Biochemist: The target is lysozyme, and the binder is a small designed protein.
Target sequence: MKTSDKGIAFLVAHEGVVPGPYRDSVGVWTYGVGHTAAAGAPVPEKMKRGMPADLDAALADAFSVFRRDLVKYEADVNRALSVRSVPQHQFDAAVSFHFNTGAIERANWVNIWRNGRVSQAAQNMVANWRTPAEIIERRRAEADLLASGDYGTKKAAVWPVGANGQISWKPVRTLSQQQILAFMSSPALPDVPGAVTKPPAAPVGFFAWLARLFGAW
Starting binder sequence: SAEAAENAATEAEVAAMILTFPSWSPDQLSAAMAETKANFKRANGKSGSTKIQLRDDPGNKELQRRLRKYKKKRENLADIFDALLAEYESR

Computed backbone of the complex, before any changes:
């Protein structure tokens, strides 16, 4: 199964979006929608600090990275379900839980869920997966989604970031479900191959040529 | 139309630039790919935001024109990137 459009919007609303590299509560450099170097490129430690000059470009990039990262979590949830078929809203709730916790293979609520006791699974999730305290609201929302198909109406905050990697508590933008889906549908290019230990010069005039043809926005 | 003529002229310039890539070093190809991808991300972001604005004002001719322009820029930049990558991988 894959996460639905509503499930994607739900997950992004609970994660939020940071359009530049920031340090999380344990000092790990993070970018976009919960992306770290452990998930691959881009490497947040190597990204330009502070707010991007072009917020729309950064949001499109952040959602492109998120779409790629999400595939792994979907695979893990599908593996935990094995061959069982579940309603879409239950799959979406499980993906959101796993994206936050990484615990789909070890959480007891997943065993209860696979045995068809969905209401009891939702209760077990909220009772046992409460750390830190700030996560409890999200856990209840995930449990409501699992048990009843209630996606809620939460919108995603876009959080500004300073040059020191600190997030400010006032969002610079709030994204609706439709806006999230528009960014998620944007095309992406492959990663650039080659070493980045020494910045090479492009042939003379290439960057000026690009700027002349494509630089007026 | 003037728009079609401008697009054809840009496509011709892109094709001519691509023909020079076999003479470039791997490091030059990689640096060009990075800059081309940065421009692609900008065009992609402008395309996305313009689509959102058009949902709220679908008859707006200026927004329709901007969306066509940003999509065309994105398409040309993807062609440049793909040619750089193909040359890099041929080595």
């Amino acid at each position: 199964m894959k996460t639905s459009d509503k499930g994607i919007a739900f997950l992004v609303a609970h994660e939020g979006v940071v359009p530049g590299p920031y340090r999380d509560s344990v000092g790990v450099w993070t970018y976009g929608v919960g992306h770290t170097a452990a998930a691959g490129a881009p490497v947040p430690e190597k990204m330009k600090r502070g707010m991007p000059a072009d917020l729309d470009a950064a949001l499109a990039d952040a959602f492109s990275v998120f779409r790629r990262d999400l595939v792994k979590y979907e695979a893990d949830v599908n593996r935990a379900l094995s061959v069982r078929s579940v309603p879409q809203h239950q799959f979406d709730a499980a993906v959101s839980f796993h994206f936050n916790t990484g615990a789909i293979e070890r959480a007891n609520w997943v065993n209860i869920w696979r045995n068809g006791r969905v209401s009891q699974a939702a209760q077990n999730m909220v009772a046992n997966w409460r750390t830190p305290a700030e996560i409890i609201e999200r856990r209840r929302a995930e449990a409501d989604l699992l048990a009843s198909g209630d996606y809620g109406t939460k919108k995603a905050a876009v959080w500004p970031v300073g040059a020191n990697g600190q997030i400010s508590w006032k969002p610079v933008r709030t994204l609706s479900q439709q806006q999230i889906l528009a960014f998620m549908s944007s095309p992406a290019l492959p990663d650039v191959p080659g070493a980045v230990t020494k910045p090479p010069a492009a042939p003379v005039g290439f960057f000026a040529w690009l700027a002349r043809l494509f630089g007026a926005w | 139309s003037a728009e079609a003529a401008e697009n054809a002229a840009t496509e011709a310039e892109v094709a001519a630039m691509i023909l020079t890539f076999p003479s470039w070093s791997p490091d030059q190809l990689s640096a060009a790919m990075a800059e081309t991808k940065a421009n692609f991300k900008r065009a992609n972001g402008k395309s996305g935001s313009t689509k959102i604005q058009l949902r709220d004002d679908p008859g707006n001719k200026e927004l329709q024109r901007r969306l066509r322009k940003y999509k065309k820029k994105r398409e040309n930049l993807a062609d440049i990137f793909d040619a750089l990558l193909a040359e890099y991988e041929s080595r």

Structural biologist: Every structure and every outcome here is computed from models of the interface; none of it is measured at the bench.

Biochemist: Take p.Thr10Val first. Thr10 is in the binder's first helix and rests against the target's Phe214. Does p.Thr10Val strengthen how the binder holds onto the target?

Structural biologist: No, predicted binding stays roughly where it was, so the starting design remains the incumbent. Val10 still rests on the target's Phe214. The two side chains are close in size, so the exchange probably changes little at this contact.

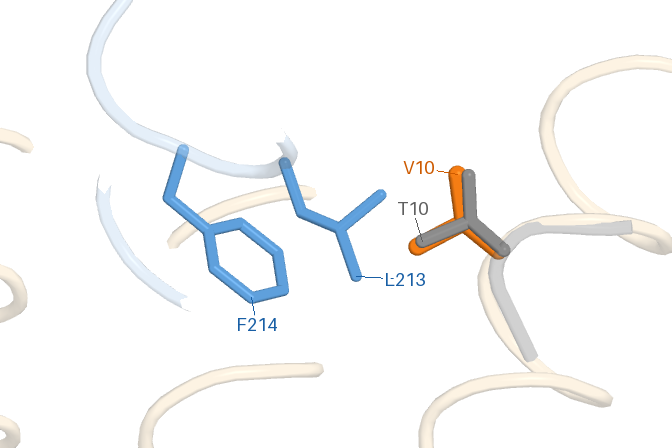
Close-up of p.Thr10Val, with the old side chain in gray, the new one in orange, and the target's Leu213 and Phe214 in blue. Only one of the repeated predictions is pictured each time, with dashes for its possible hydrogen bonds; the text follows the consensus of the predictions, so the two can differ.

Biochemist: The next candidate pairs p.Ala32Gly in helix 2 with p.Ile80Leu in helix 3. Ala32 touches the target's Phe206, while Ile80 sits against the target's Trp209 and Phe214. Is the double variant predicted to strengthen or weaken binding to the target?

Structural biologist: Neither; predicted binding stays about the same, and the incumbent stands. Gly32 has almost no contact left with the target's Phe206, and the binder's Phe21 loses its contact there too. Leu80 now reaches Phe206 as well as Trp209, but gives up Phe214. Gains and losses may roughly cancel, though the pair can't be separated.

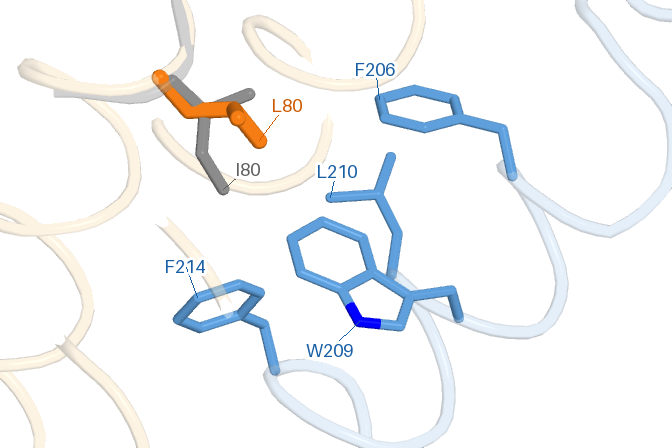
Close-up of p.Ile80Leu, with the target's Phe206, Trp209, Leu210 and Phe214 drawn.

Biochemist: Now p.Thr36Asn in helix 2 together with p.Leu77Phe in helix 3. Thr36 only grazes the target's Phe206 and Leu210; Leu77 packs against the target's Phe214. Is this pair likely to strengthen binding?

Structural biologist: No, it probably weakens it, and severely. The model can't settle on a reliable placement for the candidate, so there are no new contacts to read. Phe77 is bulkier than leucine and may not fit, but this candidate alone can't say which mutation does the damage. Neither is kept.

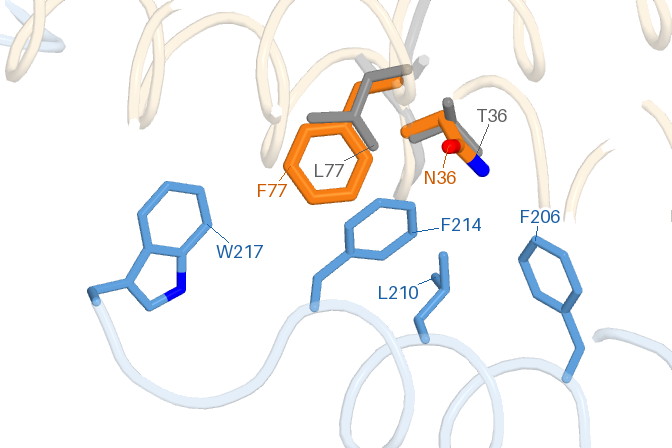
Close-up of p.Leu77Phe and p.Thr36Asn, with the target's Phe206, Leu210, Phe214 and Trp217 drawn.

Biochemist: Next come two mutations in helix 2, p.Gln28Phe and p.Arg55Trp. Gln28 lies on the target's Pro203, and the side chain of Arg55 hydrogen-bonds to the backbone of the target's Gln178. Tell me whether the pair leaves the binder binding the target better or worse than the incumbent.

Structural biologist: Better, by a wide margin in the predictions, so both mutations carry forward. Phe28 spreads over the target's Pro200, Ala202 and Pro203, and Trp55 covers Gln178, Gln179 and Ala182. Nearby, the binder's Lys51 gains a hydrogen bond to the target's Ser185, and Ile52 reaches Phe183. Larger aromatic surfaces probably suit these mostly nonpolar patches, but how much each mutation contributes is unknown.

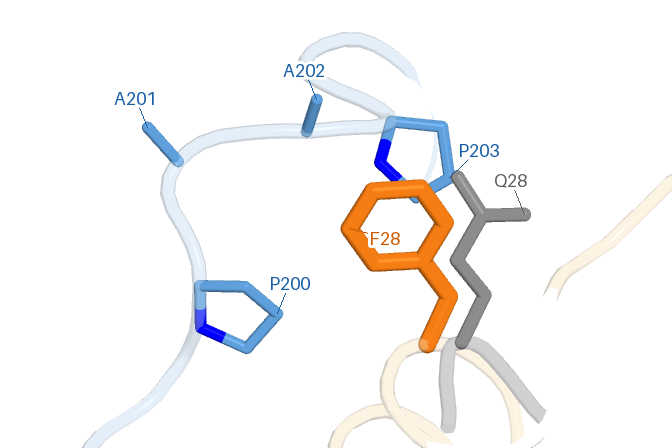
Close-up of p.Gln28Phe, with the target's Pro200, Ala201, Ala202 and Pro203 drawn.

Biochemist: With Phe28 and Trp55 in place, consider p.Glu13Asp in helix 1 plus p.Asp82Glu in helix 3. Glu13 forms a salt bridge with the target's Arg212, hydrogen-bonds to Trp209 and packs on Leu213. Asp82 makes only slight contact with the target's Leu189. Is this pair likely to make the binder stickier toward the target?

Structural biologist: No, likely much less sticky, and the incumbent is unchanged. The candidate's predicted placement is too uncertain to give contacts. Aspartate keeps the negative charge but is shorter than glutamate, so it may reach Arg212 less well. That is only a suspicion, because Asp82 changes at the same time.

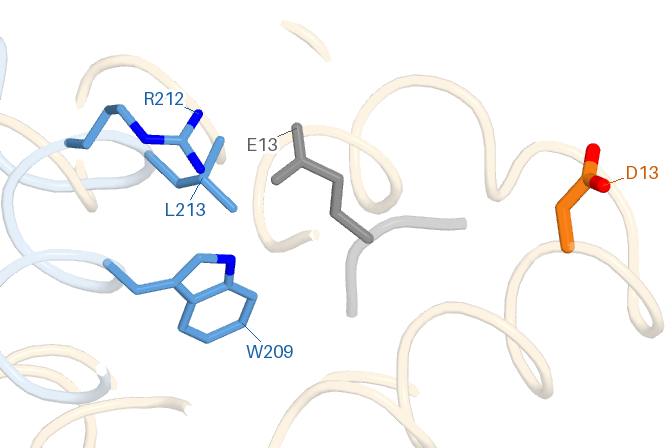
Close-up of p.Glu13Asp, with the variant laid onto the earlier design's pose and the target's Trp209, Arg212 and Leu213 drawn.

Biochemist: Then p.Ala34Asn and p.Glu35Phe, neighbors in helix 2. Ala34 sits lightly beside the target's Val192 and Val196. Glu35 packs on the target's Phe207 and Leu210. Does this pair strengthen how the binder holds onto the target?

Structural biologist: No, predicted binding gets far weaker, and both mutations are dropped. Again the modelled complex is too unsure to show what the new residues touch. Asn34 would put a larger, polar side chain near two valines, which may be unfavorable, but Phe35 could equally be at fault on this evidence.

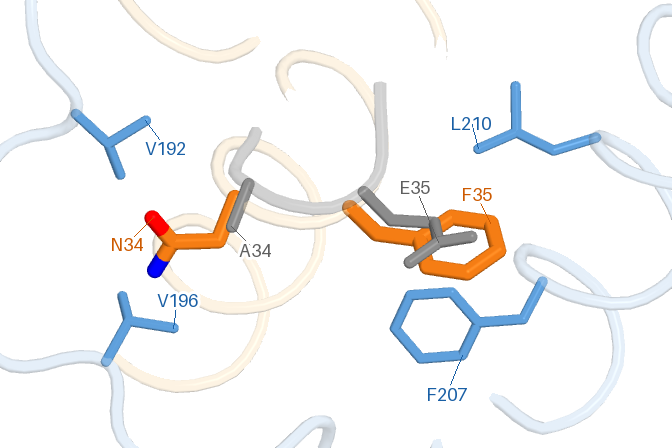
Close-up of p.Glu35Phe and p.Ala34Asn, with the variant laid onto the earlier design's pose and the target's Val192, Val196, Phe207 and Leu210 drawn.

Biochemist: Back to position 28, with p.Phe28Trp in helix 2 alongside p.Asn76Leu in helix 3. Phe28 covers the target's Pro200, Ala202 and Pro203, and Asn76 touches the target's Phe214. Is the double variant predicted to strengthen or weaken binding to the target?

Structural biologist: Neither; predicted binding is about the same, so Phe28 and Asn76 stay. Trp28 packs on the target's Ala201, Ala202 and Pro203, and its side chain adds a hydrogen bond to the backbone of Ala201. Leu76 keeps the contact with Phe214. Around them, the binder's Thr10 shifts from Phe214 to Leu213, and the hydrogen bond to Ser185 passes from Lys51 to Asn44. Another aromatic at 28 probably does much the same job.

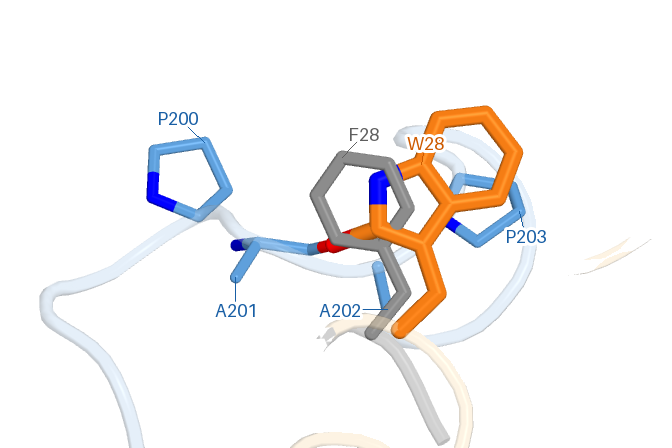
Close-up of p.Phe28Trp, with the target's Pro200, Ala201, Ala202 and Pro203 drawn.

Biochemist: Now p.Ala34Asp in helix 2 with p.Phe81Gly in helix 3. Ala34 still lies near the target's Val192 and Val196, and Phe81 packs across the target's Leu189, Pro190 and Val192. Is this pair likely to strengthen binding?

Structural biologist: No, it probably weakens it drastically. The incumbent holds, and the candidate has no dependable modelled pose. Glycine removes the whole aromatic side chain that covered the target's loop, a plausible cause. Asp34 also brings a charge close to valines, so the blame can't be assigned.

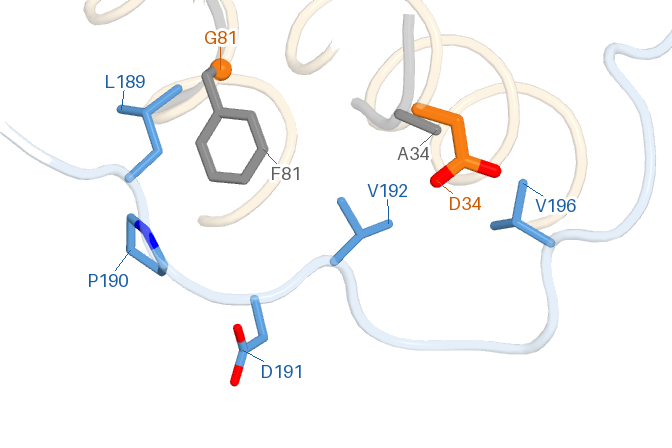
Close-up of p.Phe81Gly and p.Ala34Asp, with the variant laid onto the earlier design's pose and the target's Leu189, Pro190, Asp191, Val192 and Val196 drawn.

Biochemist: Another pair involves position 81: p.Ala43Leu in helix 2 and p.Phe81Thr in helix 3. Ala43 packs on the target's Trp217; Phe81 has the same loop contacts as before. Tell me whether the pair leaves the binder binding the target better or worse than the incumbent.

Structural biologist: Much worse, according to the predictions, and neither mutation is adopted. The placement is once more unreliable. Threonine is far smaller than phenylalanine and probably can't cover the same nonpolar loop, though Leu43 may contribute to the loss.

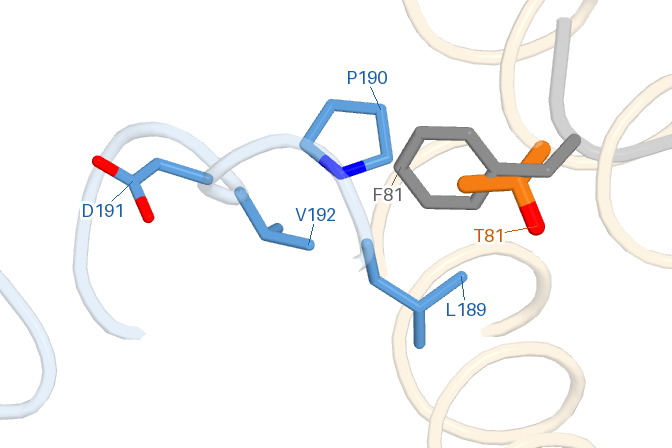
Close-up of p.Phe81Thr, with the target's Leu189, Pro190, Asp191 and Val192 drawn.

Biochemist: A single mutation now, p.Phe40Trp in helix 2. Phe40 packs on the target's Pro187, Ala188 and Leu189. Is p.Phe40Trp likely to make the binder stickier toward the target?

Structural biologist: No, likely far less sticky, so Phe40 remains. Yet Trp40 packs on the same three target residues. Elsewhere, the binder's Ser49 gains packing on the target's Asp56, and Lys51 loses its hydrogen bond to Ser185. These contacts don't explain so large a predicted drop.

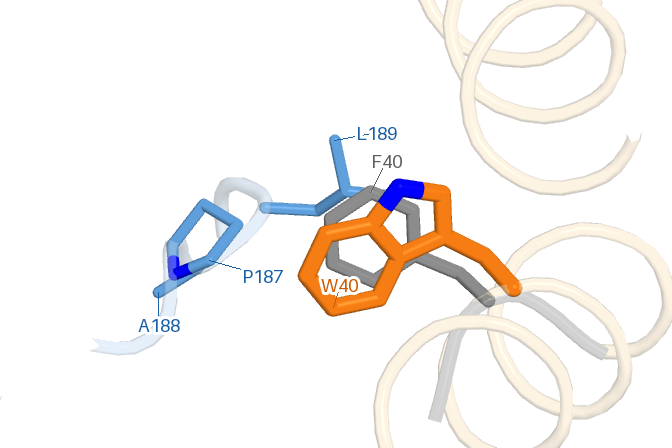
Close-up of p.Phe40Trp, with the target's Pro187, Ala188 and Leu189 drawn.

Biochemist: Next, p.Gly48Val in helix 2. Gly48 lies close to the target's Ala182 and Phe183 but makes little contact with either. Does p.Gly48Val strengthen how the binder holds onto the target?

Structural biologist: Yes, it is predicted to strengthen binding, by a clear step. Val48 joins Phe28 and Trp55 in the new incumbent. It packs on both the target's Ala182 and Phe183, so the likely reason is added nonpolar contact where glycine offered almost none. The side effects match those of p.Phe40Trp: Ser49 packs on Asp56, and Lys51 loses its hydrogen bond to Ser185. That lost bond therefore doesn't account for the earlier drop.

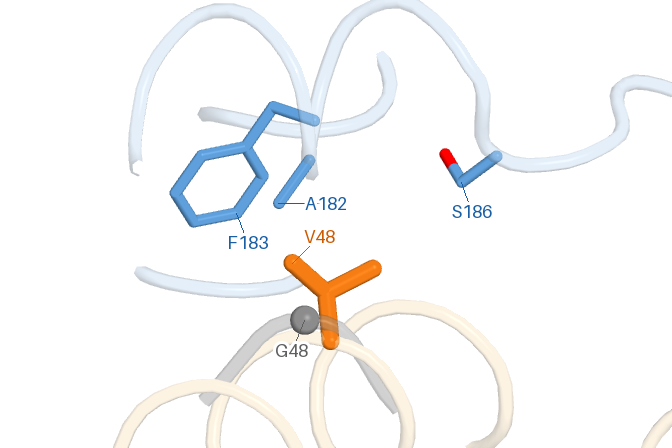
Close-up of p.Gly48Val, with the target's Ala182, Phe183 and Ser186 drawn.

Biochemist: One turn along the same helix is p.Ile52Arg. Ile52 packs on the target's Gln179, Ala182 and Phe183. Is the p.Ile52Arg variant predicted to strengthen or weaken binding to the target?

Structural biologist: Predicted to weaken it greatly, so Ile52 stays. Arg52 ends up near the target's Arg173, and the binder's Trp55 loses its packing on Gln179. Two positive charges close together probably repel, in a place where isoleucine had made nonpolar contact.

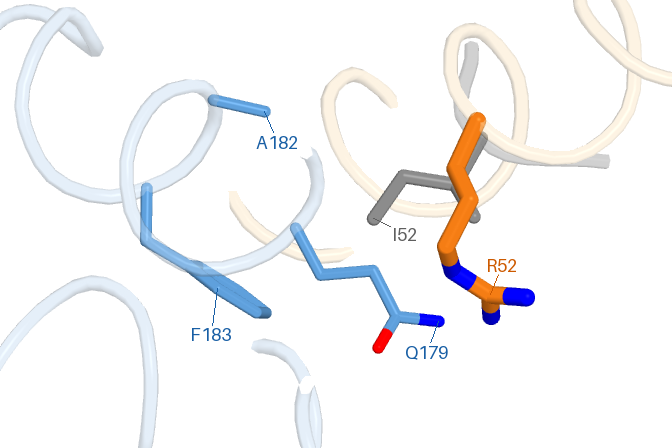
Close-up of p.Ile52Arg, with the target's Gln179, Ala182 and Phe183 drawn.

Biochemist: In helix 3, p.Leu85Val. Leu85 packs on the target's Pro193. Is p.Leu85Val likely to strengthen binding?

Structural biologist: No, it probably weakens it, plainly though not drastically, and the incumbent keeps Leu85. Val85 retains only a trace of contact with the target's Pro193. The binder's Ser30 also loses its hydrogen bond to that proline's backbone, and Arg42 comes away from Trp217. The shorter side chain probably reaches the proline less well.

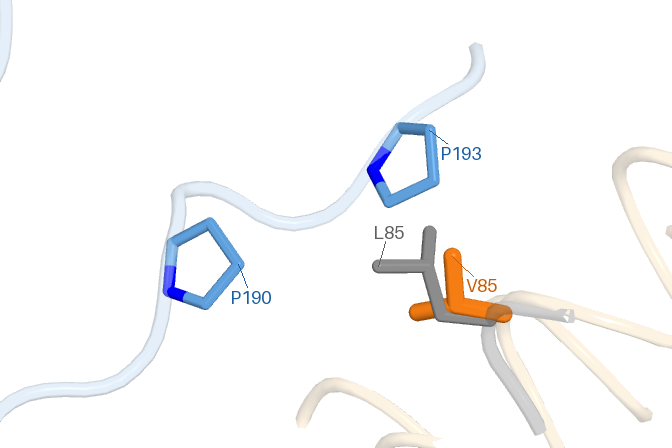
Close-up of p.Leu85Val, with the target's Pro190 and Pro193 drawn.

Biochemist: Position 28 returns with p.Phe28Leu, joined by p.Glu35Phe, both in helix 2. Phe28 now packs on the target's Ala201, Ala202 and Pro203, and Glu35 on the target's Phe207 and Leu210. Tell me whether the pair leaves the binder binding the target better or worse than the incumbent.

Structural biologist: Neither; predicted binding looks about equal, and the incumbent is kept. Leu28 turns to the target's Phe207, while Phe35 holds the contacts glutamate had. The binder's Thr36, Asn39 and Leu77 all gain packing on Leu210, but Trp24 lets go of Pro203. New nonpolar contacts may offset the lost ones. Phe35 is evidently tolerated here, which shifts some suspicion for the earlier failure toward Asn34.

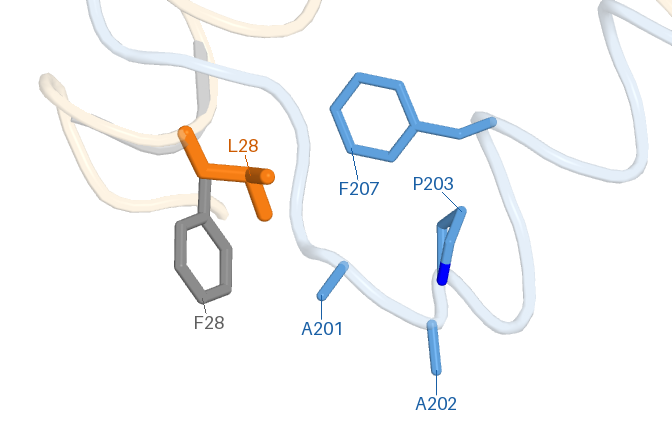
Close-up of p.Phe28Leu, with the target's Ala201, Ala202, Pro203 and Phe207 drawn.

Biochemist: Now p.Leu77Phe in helix 3, without the Thr36 change. Leu77 packs on the target's Phe214. Is p.Leu77Phe likely to make the binder stickier toward the target?

Structural biologist: No, likely far less sticky, and Leu77 stays. The model again finds no trustworthy arrangement. This isolates the mutation: Phe77 is enough by itself to cause a large predicted loss, probably because the bigger ring is hard to accommodate.

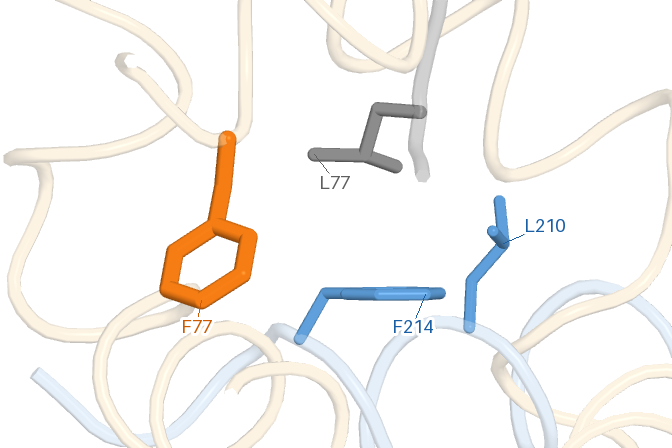
Close-up of p.Leu77Phe, with the variant laid onto the earlier design's pose and the target's Leu210 and Phe214 drawn.

Biochemist: Consider p.Ser30Gln and p.Asn44Gln, both in helix 2. The side chain of Ser30 hydrogen-bonds to the backbone of the target's Pro193. That of Asn44 hydrogen-bonds to the target's Ser186 and to the backbone of Pro187. Does this pair strengthen how the binder holds onto the target?

Structural biologist: No, predicted binding gets weaker, by a plain margin, so Ser30 and Asn44 remain. Gln30 keeps its hydrogen bond to Pro193. Gln44 keeps the one to Pro187 but merely packs on Ser186 and the target's Ala60. Meanwhile the binder's Ile52 loses Ala182 and Phe183. The longer side chains may disturb the fit, but the two can't be told apart.

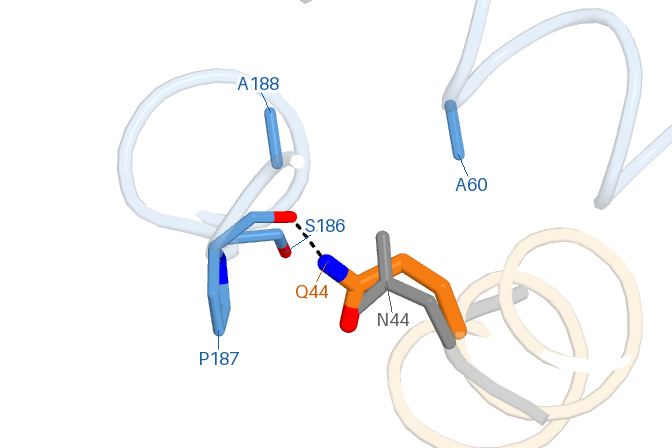
Close-up of p.Asn44Gln, with the target's Ala60, Ser186, Pro187 and Ala188 drawn.

Biochemist: Next, p.Val14Ile in helix 1 with p.Lys73Arg in helix 3. Val14 packs on the target's Trp209. Lys73 packs on the target's Phe214 and Trp217, and its side chain hydrogen-bonds to the backbone of Ala216. Is the double variant predicted to strengthen or weaken binding to the target?

Structural biologist: Neither; predicted binding stays about the same, and the incumbent is unchanged. Ile14 and Arg73 reproduce all the contacts of the residues they replace, though the binder's Thr10 loses Phe214. Both exchanges preserve the basic chemistry, nonpolar for nonpolar and positive for positive, which probably explains the small effect.

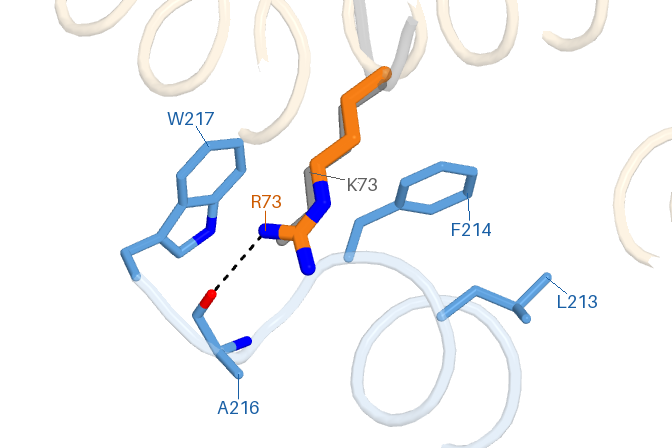
Close-up of p.Lys73Arg, with the target's Leu213, Phe214, Ala216 and Trp217 drawn.

Biochemist: And p.Lys69Arg with p.Phe81Tyr, both in helix 3? Lys69 barely reaches the target's Ala216, while Phe81 packs on the target's Leu189, Pro190 and Val192. Is this pair likely to strengthen binding?

Structural biologist: No, probably neutral, so neither is carried forward. Arg69 has no lasting contact with the target. Tyr81 keeps all of phenylalanine's packing, and its side chain adds hydrogen bonds to the backbone of Pro190, Asp191 and Val192. Keeping the aromatic ring probably preserves the fit, but the contacts don't show why the extra hydrogen bonds bring no predicted gain.

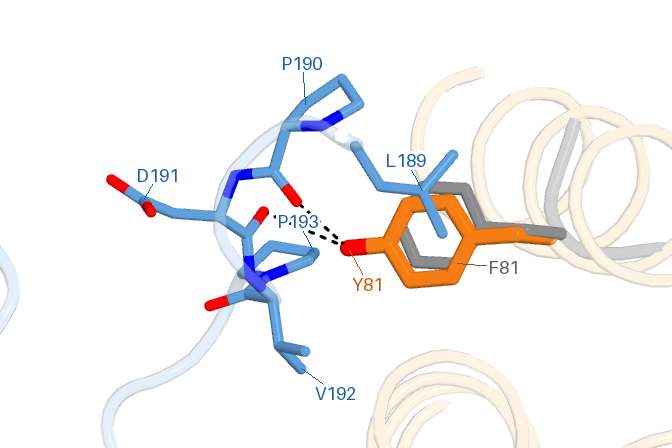
Close-up of p.Phe81Tyr, with the target's Leu189, Pro190, Asp191, Val192 and Pro193 drawn.

Biochemist: Which design stands as the overall best, then?

Structural biologist: The one carrying p.Gln28Phe, p.Arg55Trp and p.Gly48Val. It is predicted to bind far better than the starting design, though whether it really binds is unknown.
Best binder sequence: SAEAAENAATEAEVAAMILTFPSWSPDFLSAAMAETKANFKRANGKSVSTKIQLWDDPGNKELQRRLRKYKKKRENLADIFDALLAEYESR

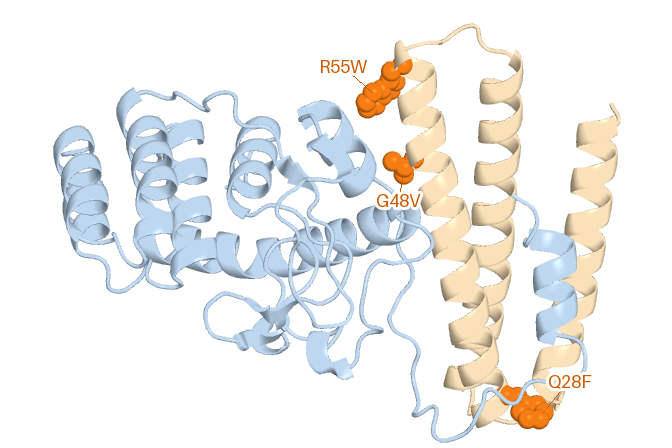
The whole final complex, with the target in pale blue, the binder in pale orange, and the side chains that differ from the start shown as orange spheres.

Biochemist: What does this target want from a binder?

Structural biologist: The predictions favor nonpolar side chains of the right size along three helices. In helix 2, Val48, Ile52 and Trp55 cover the target's Gln178 to Phe183 stretch. Valine at 48 has the clearest support, since it was tested alone; arginine at 52 is best avoided, with the target's Arg173 nearby. Trp55 arrived together with Phe28, so its own share is unknown. At 28, phenylalanine, tryptophan and leucine come out about level, though the last two were tested with partners.

Biochemist: And the loop from Pro187 to Pro193?

Structural biologist: It favors Phe40, Phe81 and Leu85. Tryptophan at 40 and valine at 85 are each predicted to cost binding. At 81, keep a large aromatic: tyrosine holds level, while glycine and threonine appear only in candidates that fare far worse, each with a second mutation. Leave Ala34 small, since both larger polar replacements sit in failing pairs, though neither was tested alone. Ser30 and Asn44 also look worth keeping, with the same caution.

Biochemist: What about the target's Trp209 to Trp217 end?

Structural biologist: Leu77 matters there, and phenylalanine in its place should be avoided. Glu13 faces the target's Arg212, and shortening it is a risk, though that test included another change. Positions 10, 14, 73 and 76 tolerate similar-sized or like-charged replacements in the predictions. The general lesson is to fill gaps beside nonpolar target surface, as Val48 does, but not to assume bigger is better: Trp40 and Phe77 are both predicted to do serious harm.